The target was this segment of a flowering-plant serine/threonine-protein phosphatase 5: MGDSSNSNVQKAEELKLRANDAFKANKFSQAVELYDQAIDLNGSNAVYWANRAFAHTKLEEYGSAVQDATKAIEIDPKYSKGYYRRGAAYLAMGKFKEALKDFQQVSGL

The starting binder was this nanobody: QVQLVESGGGLVQVGGSLRLSCVVSGSISSDNLMGWYRQAPGKRREMVADIFGSGSAFYAGSVKGRFTISRDNAKKTSYLQMNNVKPEDTGVYYCRLYPRPSYWGQGTQVTVSS

Folding the sequences together gives this model.
Amino acid sequence: MGDSSNSNVQKAEELKLRANDAFKANKFSQAVELYDQAIDLNGSNAVYWANRAFAHTKLEEYGSAVQDATKAIEIDPKYSKGYYRRGAAYLAMGKFKEALKDFQQVSGL
Amino acid sequence: QVQLVESGGGLVQVGGSLRLSCVVSGSISSDNLMGWYRQAPGKRREMVADIFGSGSAFYAGSVKGRFTISRDNAKKTSYLQMNNVKPEDTGVYYCRLYPRPSYWGQGTQVTVSS
Repeated sequence: MGDSSNSNVQKAEELKLRANDAFKANKFSQAVELYDQAIDLNGSNAVYWANRAFAHTKLEEYGSAVQDATKAIEIDPKYSKGYYRRGAAYLAMGKFKEALKDFQQVSGL
Repeated sequence: QVQLVESGGGLVQVGGSLRLSCVVSGSISSDNLMGWYRQAPGKRREMVADIFGSGSAFYAGSVKGRFTISRDNAKKTSYLQMNNVKPEDTGVYYCRLYPRPSYWGQGTQVTVSS
């Protein structure tokens, strides 16, 4: 067991795959819980945060989606999906100026 | 150690008003998103209202125009003013503090009677 951080990275990926399966089955609350566990093990992966933002959007939890997508962008400012997820959440909230700014970032990437 | 304590639930008549409060104890950032969720018997928990640290708020469509969320950052408190309540507003109301999911209150029952 000499390298627990590599094991945690691998386990986080397995949890993300299970979360994706729950998402595809429209079990969005379960998907969020599984993305949580992935983030606990590897909180520096922008994909996990962006995926959880999308699951929150499906639950109409747009504030949570904005918070998660913002974290994905902080981790990787060139990860276009982070901006897309935040823009989509802002748009659903009626925050059109904020959404436009994020969508413009997607096109510039 | 963050604890959330809801108060203000109870019985309210259709068309009436009720104010819920959630006090957060422990160390929190003023940037934390605070929110209220509810769960009726046999239904999924649903978001009711969120409020950013800036005071910007968002509401579920079913409560927009009737409920108002506010916060007092100095008191670490969020409020949900429920006006013109309907039978479908009956449920257990939970205070939430982002980041999730370890920061939920235990809930306060709101029962709307005709």

The site was mostly helical, running from the target's acidic D36 and D40, past W49, R52 and H56, to the stretch from E60 to D68 and the hydrophobic M93. Initially, the nanobody's CDR3 reached target D36, S64, Q67 and D68, CDR1 lay against G63 and Q67, CDR2 covered Y62, V66, Q67 and M93, and framework residue Y37 met target E61. Numbering is sequential along each chain, with no antibody scheme. All structures and effects here come from a structural model, so they are plausible predictions that no experiment has checked.

The first candidate was F58Y in CDR2, where the phenylalanine rested against target Y62 and M93. Computed binding went up, and Y58 was kept. The tyrosine had the same partners, while elsewhere binder Y98 settled against target S64 and binder R96 lost its hydrogen bond to that serine. The added hydroxyl may suit a partly exposed position, but no new bond accounted for the gain.

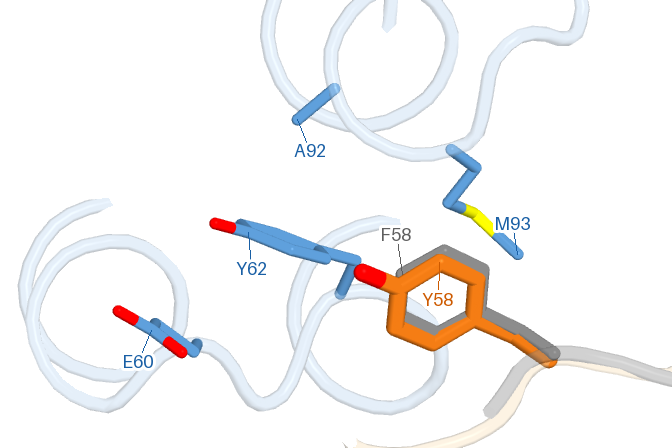
F58Y near target Y62 and M93, with the old side chain gray, the new one orange and target residues blue. Each close-up shows one of several predicted models, with close polar atoms joined by dashes; some don't hold up in repeat predictions, and the text doesn't count them.

Next came S56I+Y58F+R100N. In the best design so far, S56 hydrogen-bonded to target K95, Y58 lay on Y62 and M93, and R100 formed a salt bridge with D40 while leaning on W49. Computed binding went down. The nanobody took a different pose, with I56 on target F96, F58 on F96, K97 and L100, and N100 on Y84. Trading polar anchors for a greasier CDR2 may have encouraged the move, though no single substitution could be blamed.

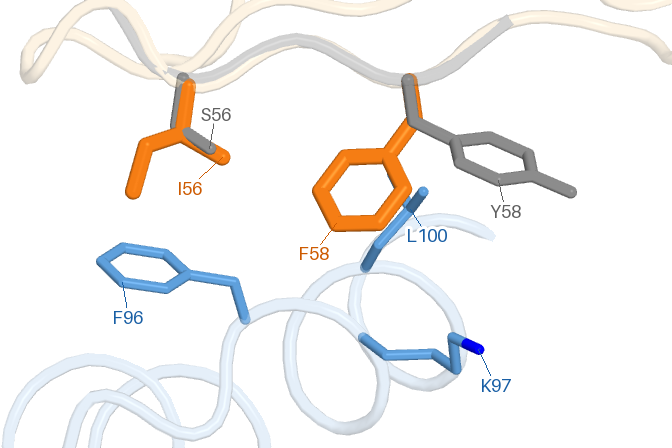
Y58F and S56I by target F96, K97 and L100, with the old binder overlaid on the new pose.

D50A removed a CDR2 carboxylate that only grazed target G63 and S64. The result was a steep drop in computed binding, and the model could no longer place the nanobody reliably. Such light contact did not explain the loss. The aspartate might have helped organize the nanobody's own binding face.

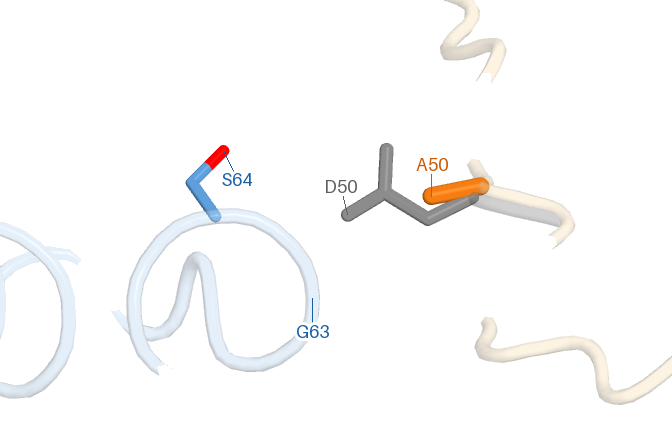
D50A near target G63 and S64, with the variant overlaid on the earlier pose.

Y98F+R100H changed CDR3, where Y98 sat against target S64 and R100 engaged D40 and W49. Computed binding fell sharply. F98 touched target S64 and Q67, but H100 hardly reached D40. Binder P99 picked up contacts with target W49 and R52, and binder R96 came close to the likewise positive R52. Histidine is shorter than arginine and mostly neutral, so the lost salt bridge was a likely cost, possibly compounded by that repulsion.

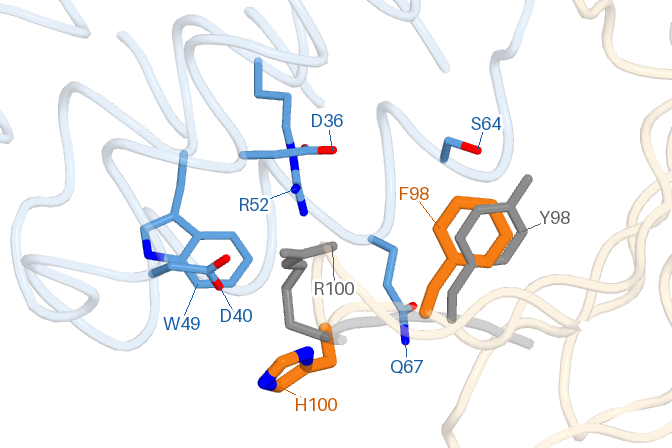
Y98F and R100H among target D40, W49, R52, S64 and Q67.

R100S altered only the arginine that paired with target D40 and lay against W49. Down went computed binding, by a wide margin, and no dependable pose emerged. Serine has neither the charge to complement an aspartate nor the length to cover a tryptophan, which suggested that the arginine had been an anchor.

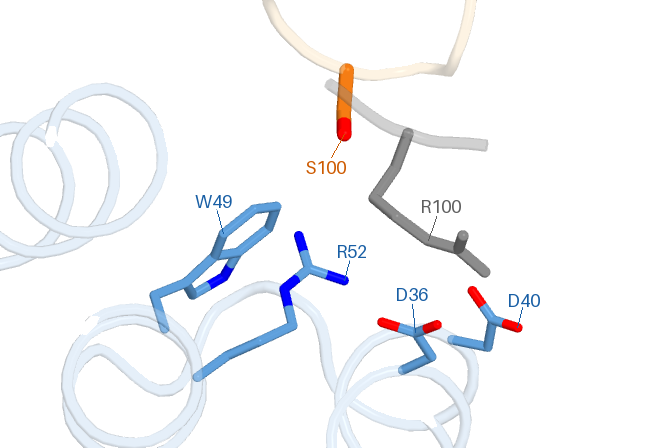
R100S near target D36, D40, W49 and R52.

F52Q replaced a CDR2 ring that covered target G63, V66 and M93. This candidate lost a great deal of computed binding, and its placement became uncertain. Glycine leaves room for a ring to approach the helix, and valine and methionine offer nonpolar surface. A flexible, polar glutamine was probably a poor match for that patch.

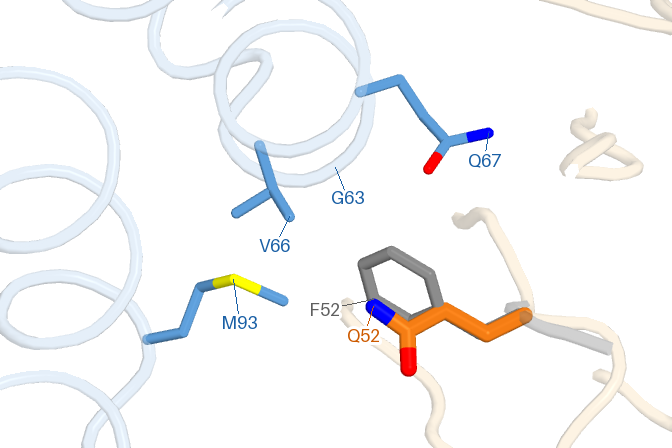
F52Q by target G63, V66, Q67 and M93, with the variant overlaid on the earlier pose.

R100E reversed the charge of the side chain that met target D40 and W49. Computed binding went far down. The nanobody docked differently, with E100 against target Y84. In the earlier pose, a glutamate would have faced the acidic D36 and D40, so repulsion plausibly added to the loss of the arginine's contacts.

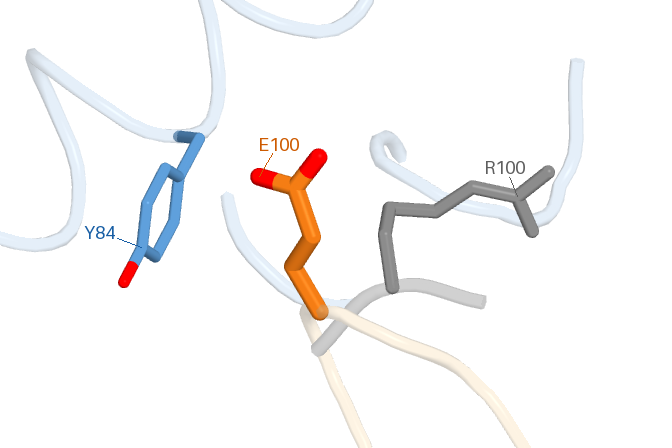
R100E and target Y84, with the old binder overlaid on the new pose.

In Y98N+R100N, small amides replaced the tyrosine on target S64 and the arginine on D40 and W49. A large decline in computed binding followed, with no well-defined complex. Losing R100 could have been enough, given the serine result, so this said little about N98 itself.

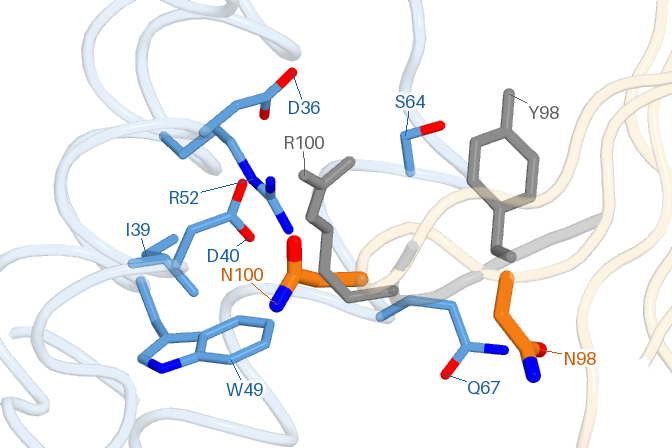
Y98N and R100N near target D40, W49, R52, S64 and Q67.

N32F+P101R changed a CDR1 asparagine that brushed target Q67 and a CDR3 proline with no consistent target contact. Computed binding rose, and both substitutions were carried forward. F32 still only brushed Q67, whereas R101 lay against target D36 and formed a salt bridge with D40. Binder R96 regained its hydrogen bond to target S64, and the R100 backbone bonded to target R52. Extra positive charge at the acidic patch was the likelier explanation, although neither substitution was tested alone.

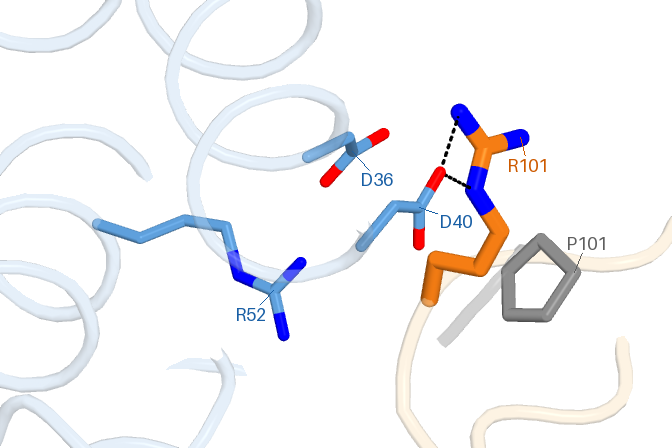
P101R beside target D36, D40 and R52, with the old binder overlaid on the new pose.

Y98H followed. In the new best design so far, Y98 hydrogen-bonded to target R52, H56 and D68 and nestled against H56, S64, Q67 and D68. Computed binding declined. H98 kept contact with H56 and S64 and bonded to Q67 through backbone, but the links to R52 and D68 disappeared. Binder R96 gained a salt bridge with target E61, and binder F52 slipped off Q67. With these neighbors, the shorter ring apparently could not replace the tyrosine's polar network.

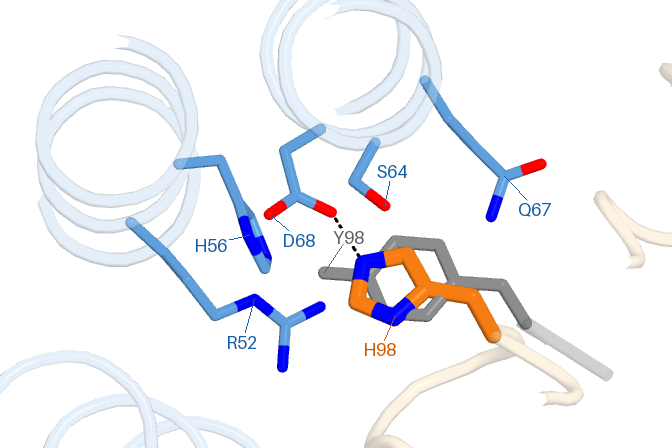
Y98H among target R52, H56, S64, Q67 and D68.

D31F+R100A paired a CDR1 change, at an aspartate that skimmed target Q67, with truncation of R100. That arginine now hydrogen-bonded to the target's I39 backbone, lay on W49 and bonded through its own backbone to R52. Computed binding dropped heavily. F31 made a backbone hydrogen bond with Q67, and A100 retained only the R52 bond. The lost side-chain contacts suggested that R100 still mattered with R101 present, though D31F may have contributed.

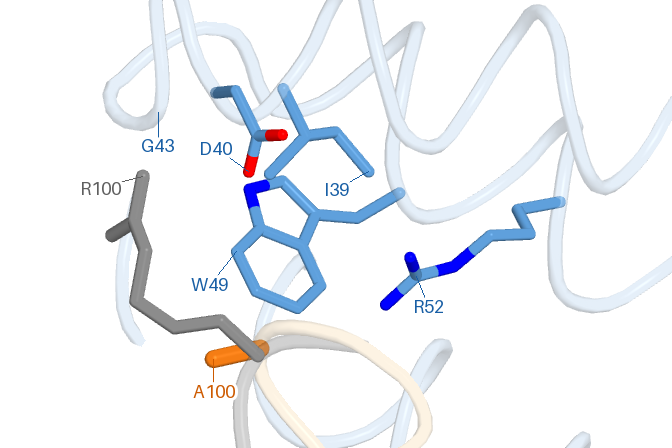
R100A near target I39, D40, W49 and R52.

F32W enlarged the CDR1 ring that had only a glancing contact with target Q67. Computed binding stayed about level, and F32 remained. Tryptophan touched Q67 just as lightly, consistent with a peripheral position where added bulk found little to grip.

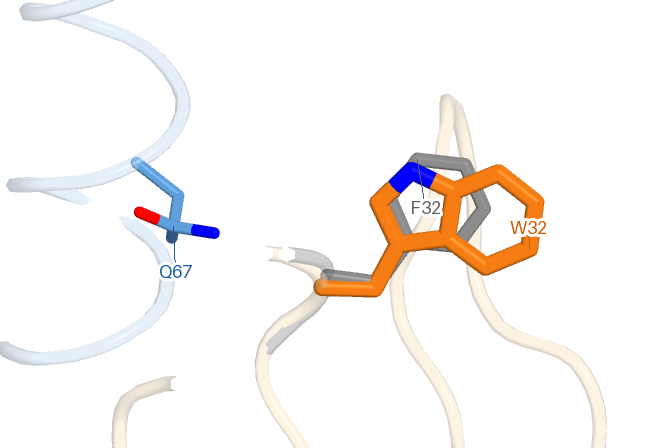
F32W next to target Q67.

Y58F took the hydroxyl off the ring lying against target Y62 and M93. The cost in computed binding was large. F58 held on to M93 but lost Y62. Binder D50 gained a hydrogen bond to the target's G63 backbone, and binder Y98 exchanged its packing against Q67 for a backbone hydrogen bond. Tyrosine had now outperformed phenylalanine in both direct comparisons. Its hydroxyl may have helped seat CDR2, although the contacts did not show how.

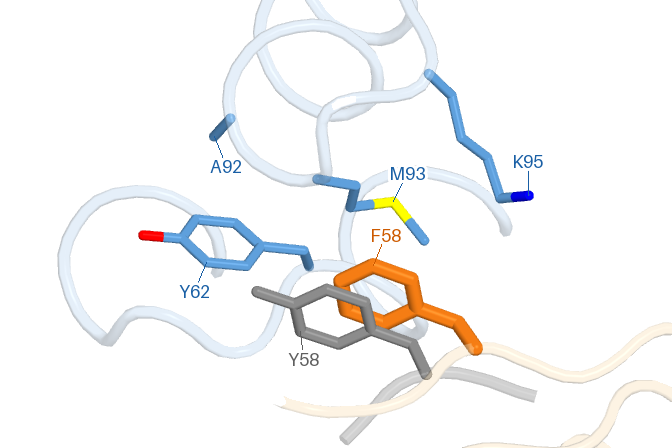
Y58F near target Y62, A92, M93 and K95.

With L33H+Y58V, the substitutions fell on a CDR1 leucine fitted against target G63, S64 and Q67 and on the tyrosine at Y62 and M93. Computed binding plunged, leaving no trustworthy pose. Histidine brought polarity to a close helix contact, and valine removed the aromatic ring. Either could have been responsible.

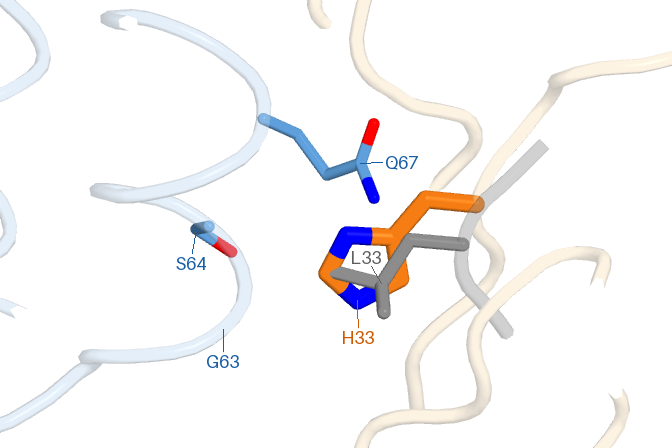
L33H facing target G63, S64 and Q67.

R96H+Y98H+P99Q rewrote part of CDR3. R96 had hydrogen-bonded to target S64, Y98 had bonded to R52, H56 and D68 while also touching S64 and Q67, and P99 had no lasting contact. Computed binding went up, making this the best design so far. H98 lay against target H56, S64 and Q67 and hydrogen-bonded to D68. H96 made only light contact with S64, as did Q99 with W49 and R52, and binder R100 left W49.

Y98H alone had lowered computed binding and lacked the D68 bond, so its neighbors evidently mattered. Removing the proline or shortening residue 96 may have let the loop reposition the histidine, but their roles were not separated.

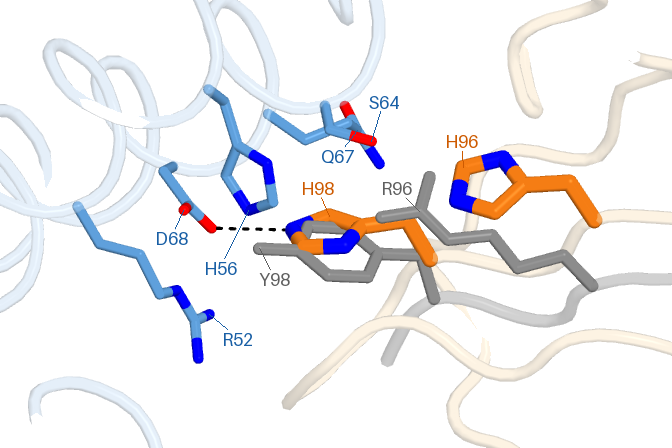
Y98H and R96H near target R52, H56, S64, Q67 and D68.

R100V+R101Q neutralized the adjacent arginines. R100 had touched target I39 and hydrogen-bonded to its backbone, with its own backbone bonded to R52, while R101 formed salt bridges with D36 and D40. Computed binding went down. V100 kept the R52 bond and rested on W49, and Q101 touched D36 without a salt bridge. Binder D31 gained a backbone hydrogen bond with target Q67, but L33 and F52 lost contact with it. The missing charge pairing probably outweighed the new contacts.

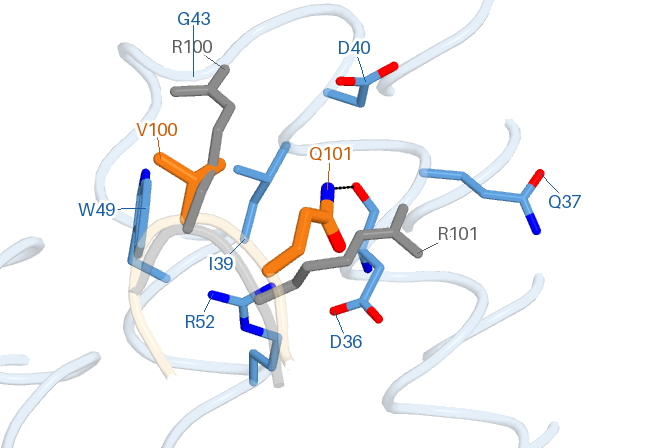
R100V and R101Q near target D36, I39, D40, W49 and R52.

The best design overall carried N32F+F58Y+R96H+Y98H+P99Q+P101R. Its interface was confidently modelled, and its computed binding was far above that of the starting nanobody.

Its sequence was: QVQLVESGGGLVQVGGSLRLSCVVSGSISSDFLMGWYRQAPGKRREMVADIFGSGSAYYAGSVKGRFTISRDNAKKTSYLQMNNVKPEDTGVYYCHLHQRRSYWGQGTQVTVSS

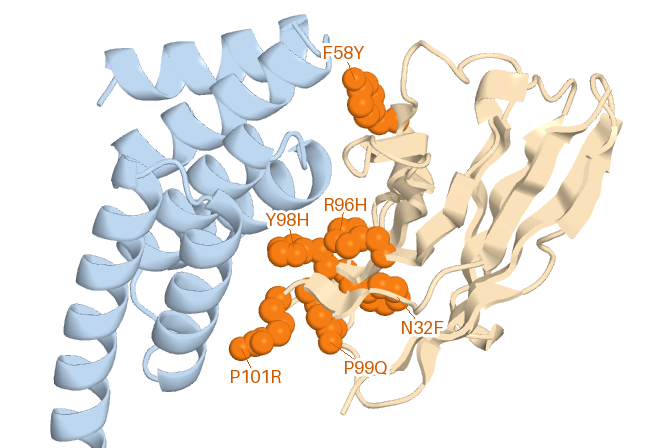
The final complex, with the target pale blue, the binder pale orange and side chains that differ from the start shown as orange spheres.

For this target, the predictions favored positive charge at the acidic end of the site: binder R101 paired with target D36 and D40, and R100 reached the I39 backbone. In the middle, they favored a hydrogen-bonding ring at binder position 98, against target H56, S64, Q67 and D68. Tyrosine served there, and histidine was preferred only alongside H96 and Q99. Toward target G63, V66 and M93, the favored binder residues were nonpolar L33 and F52, with tyrosine at 58, while framework Y37 stayed against target E61.

The predictions argued against a short or acidic residue at binder position 100, glutamine at 52, removing the Y58 hydroxyl, or trimming D50 despite its slight contact. Extra bulk at position 32 brought nothing. Binder D31 remained near the like-charged target E74, a possible weakness that was never tested on its own.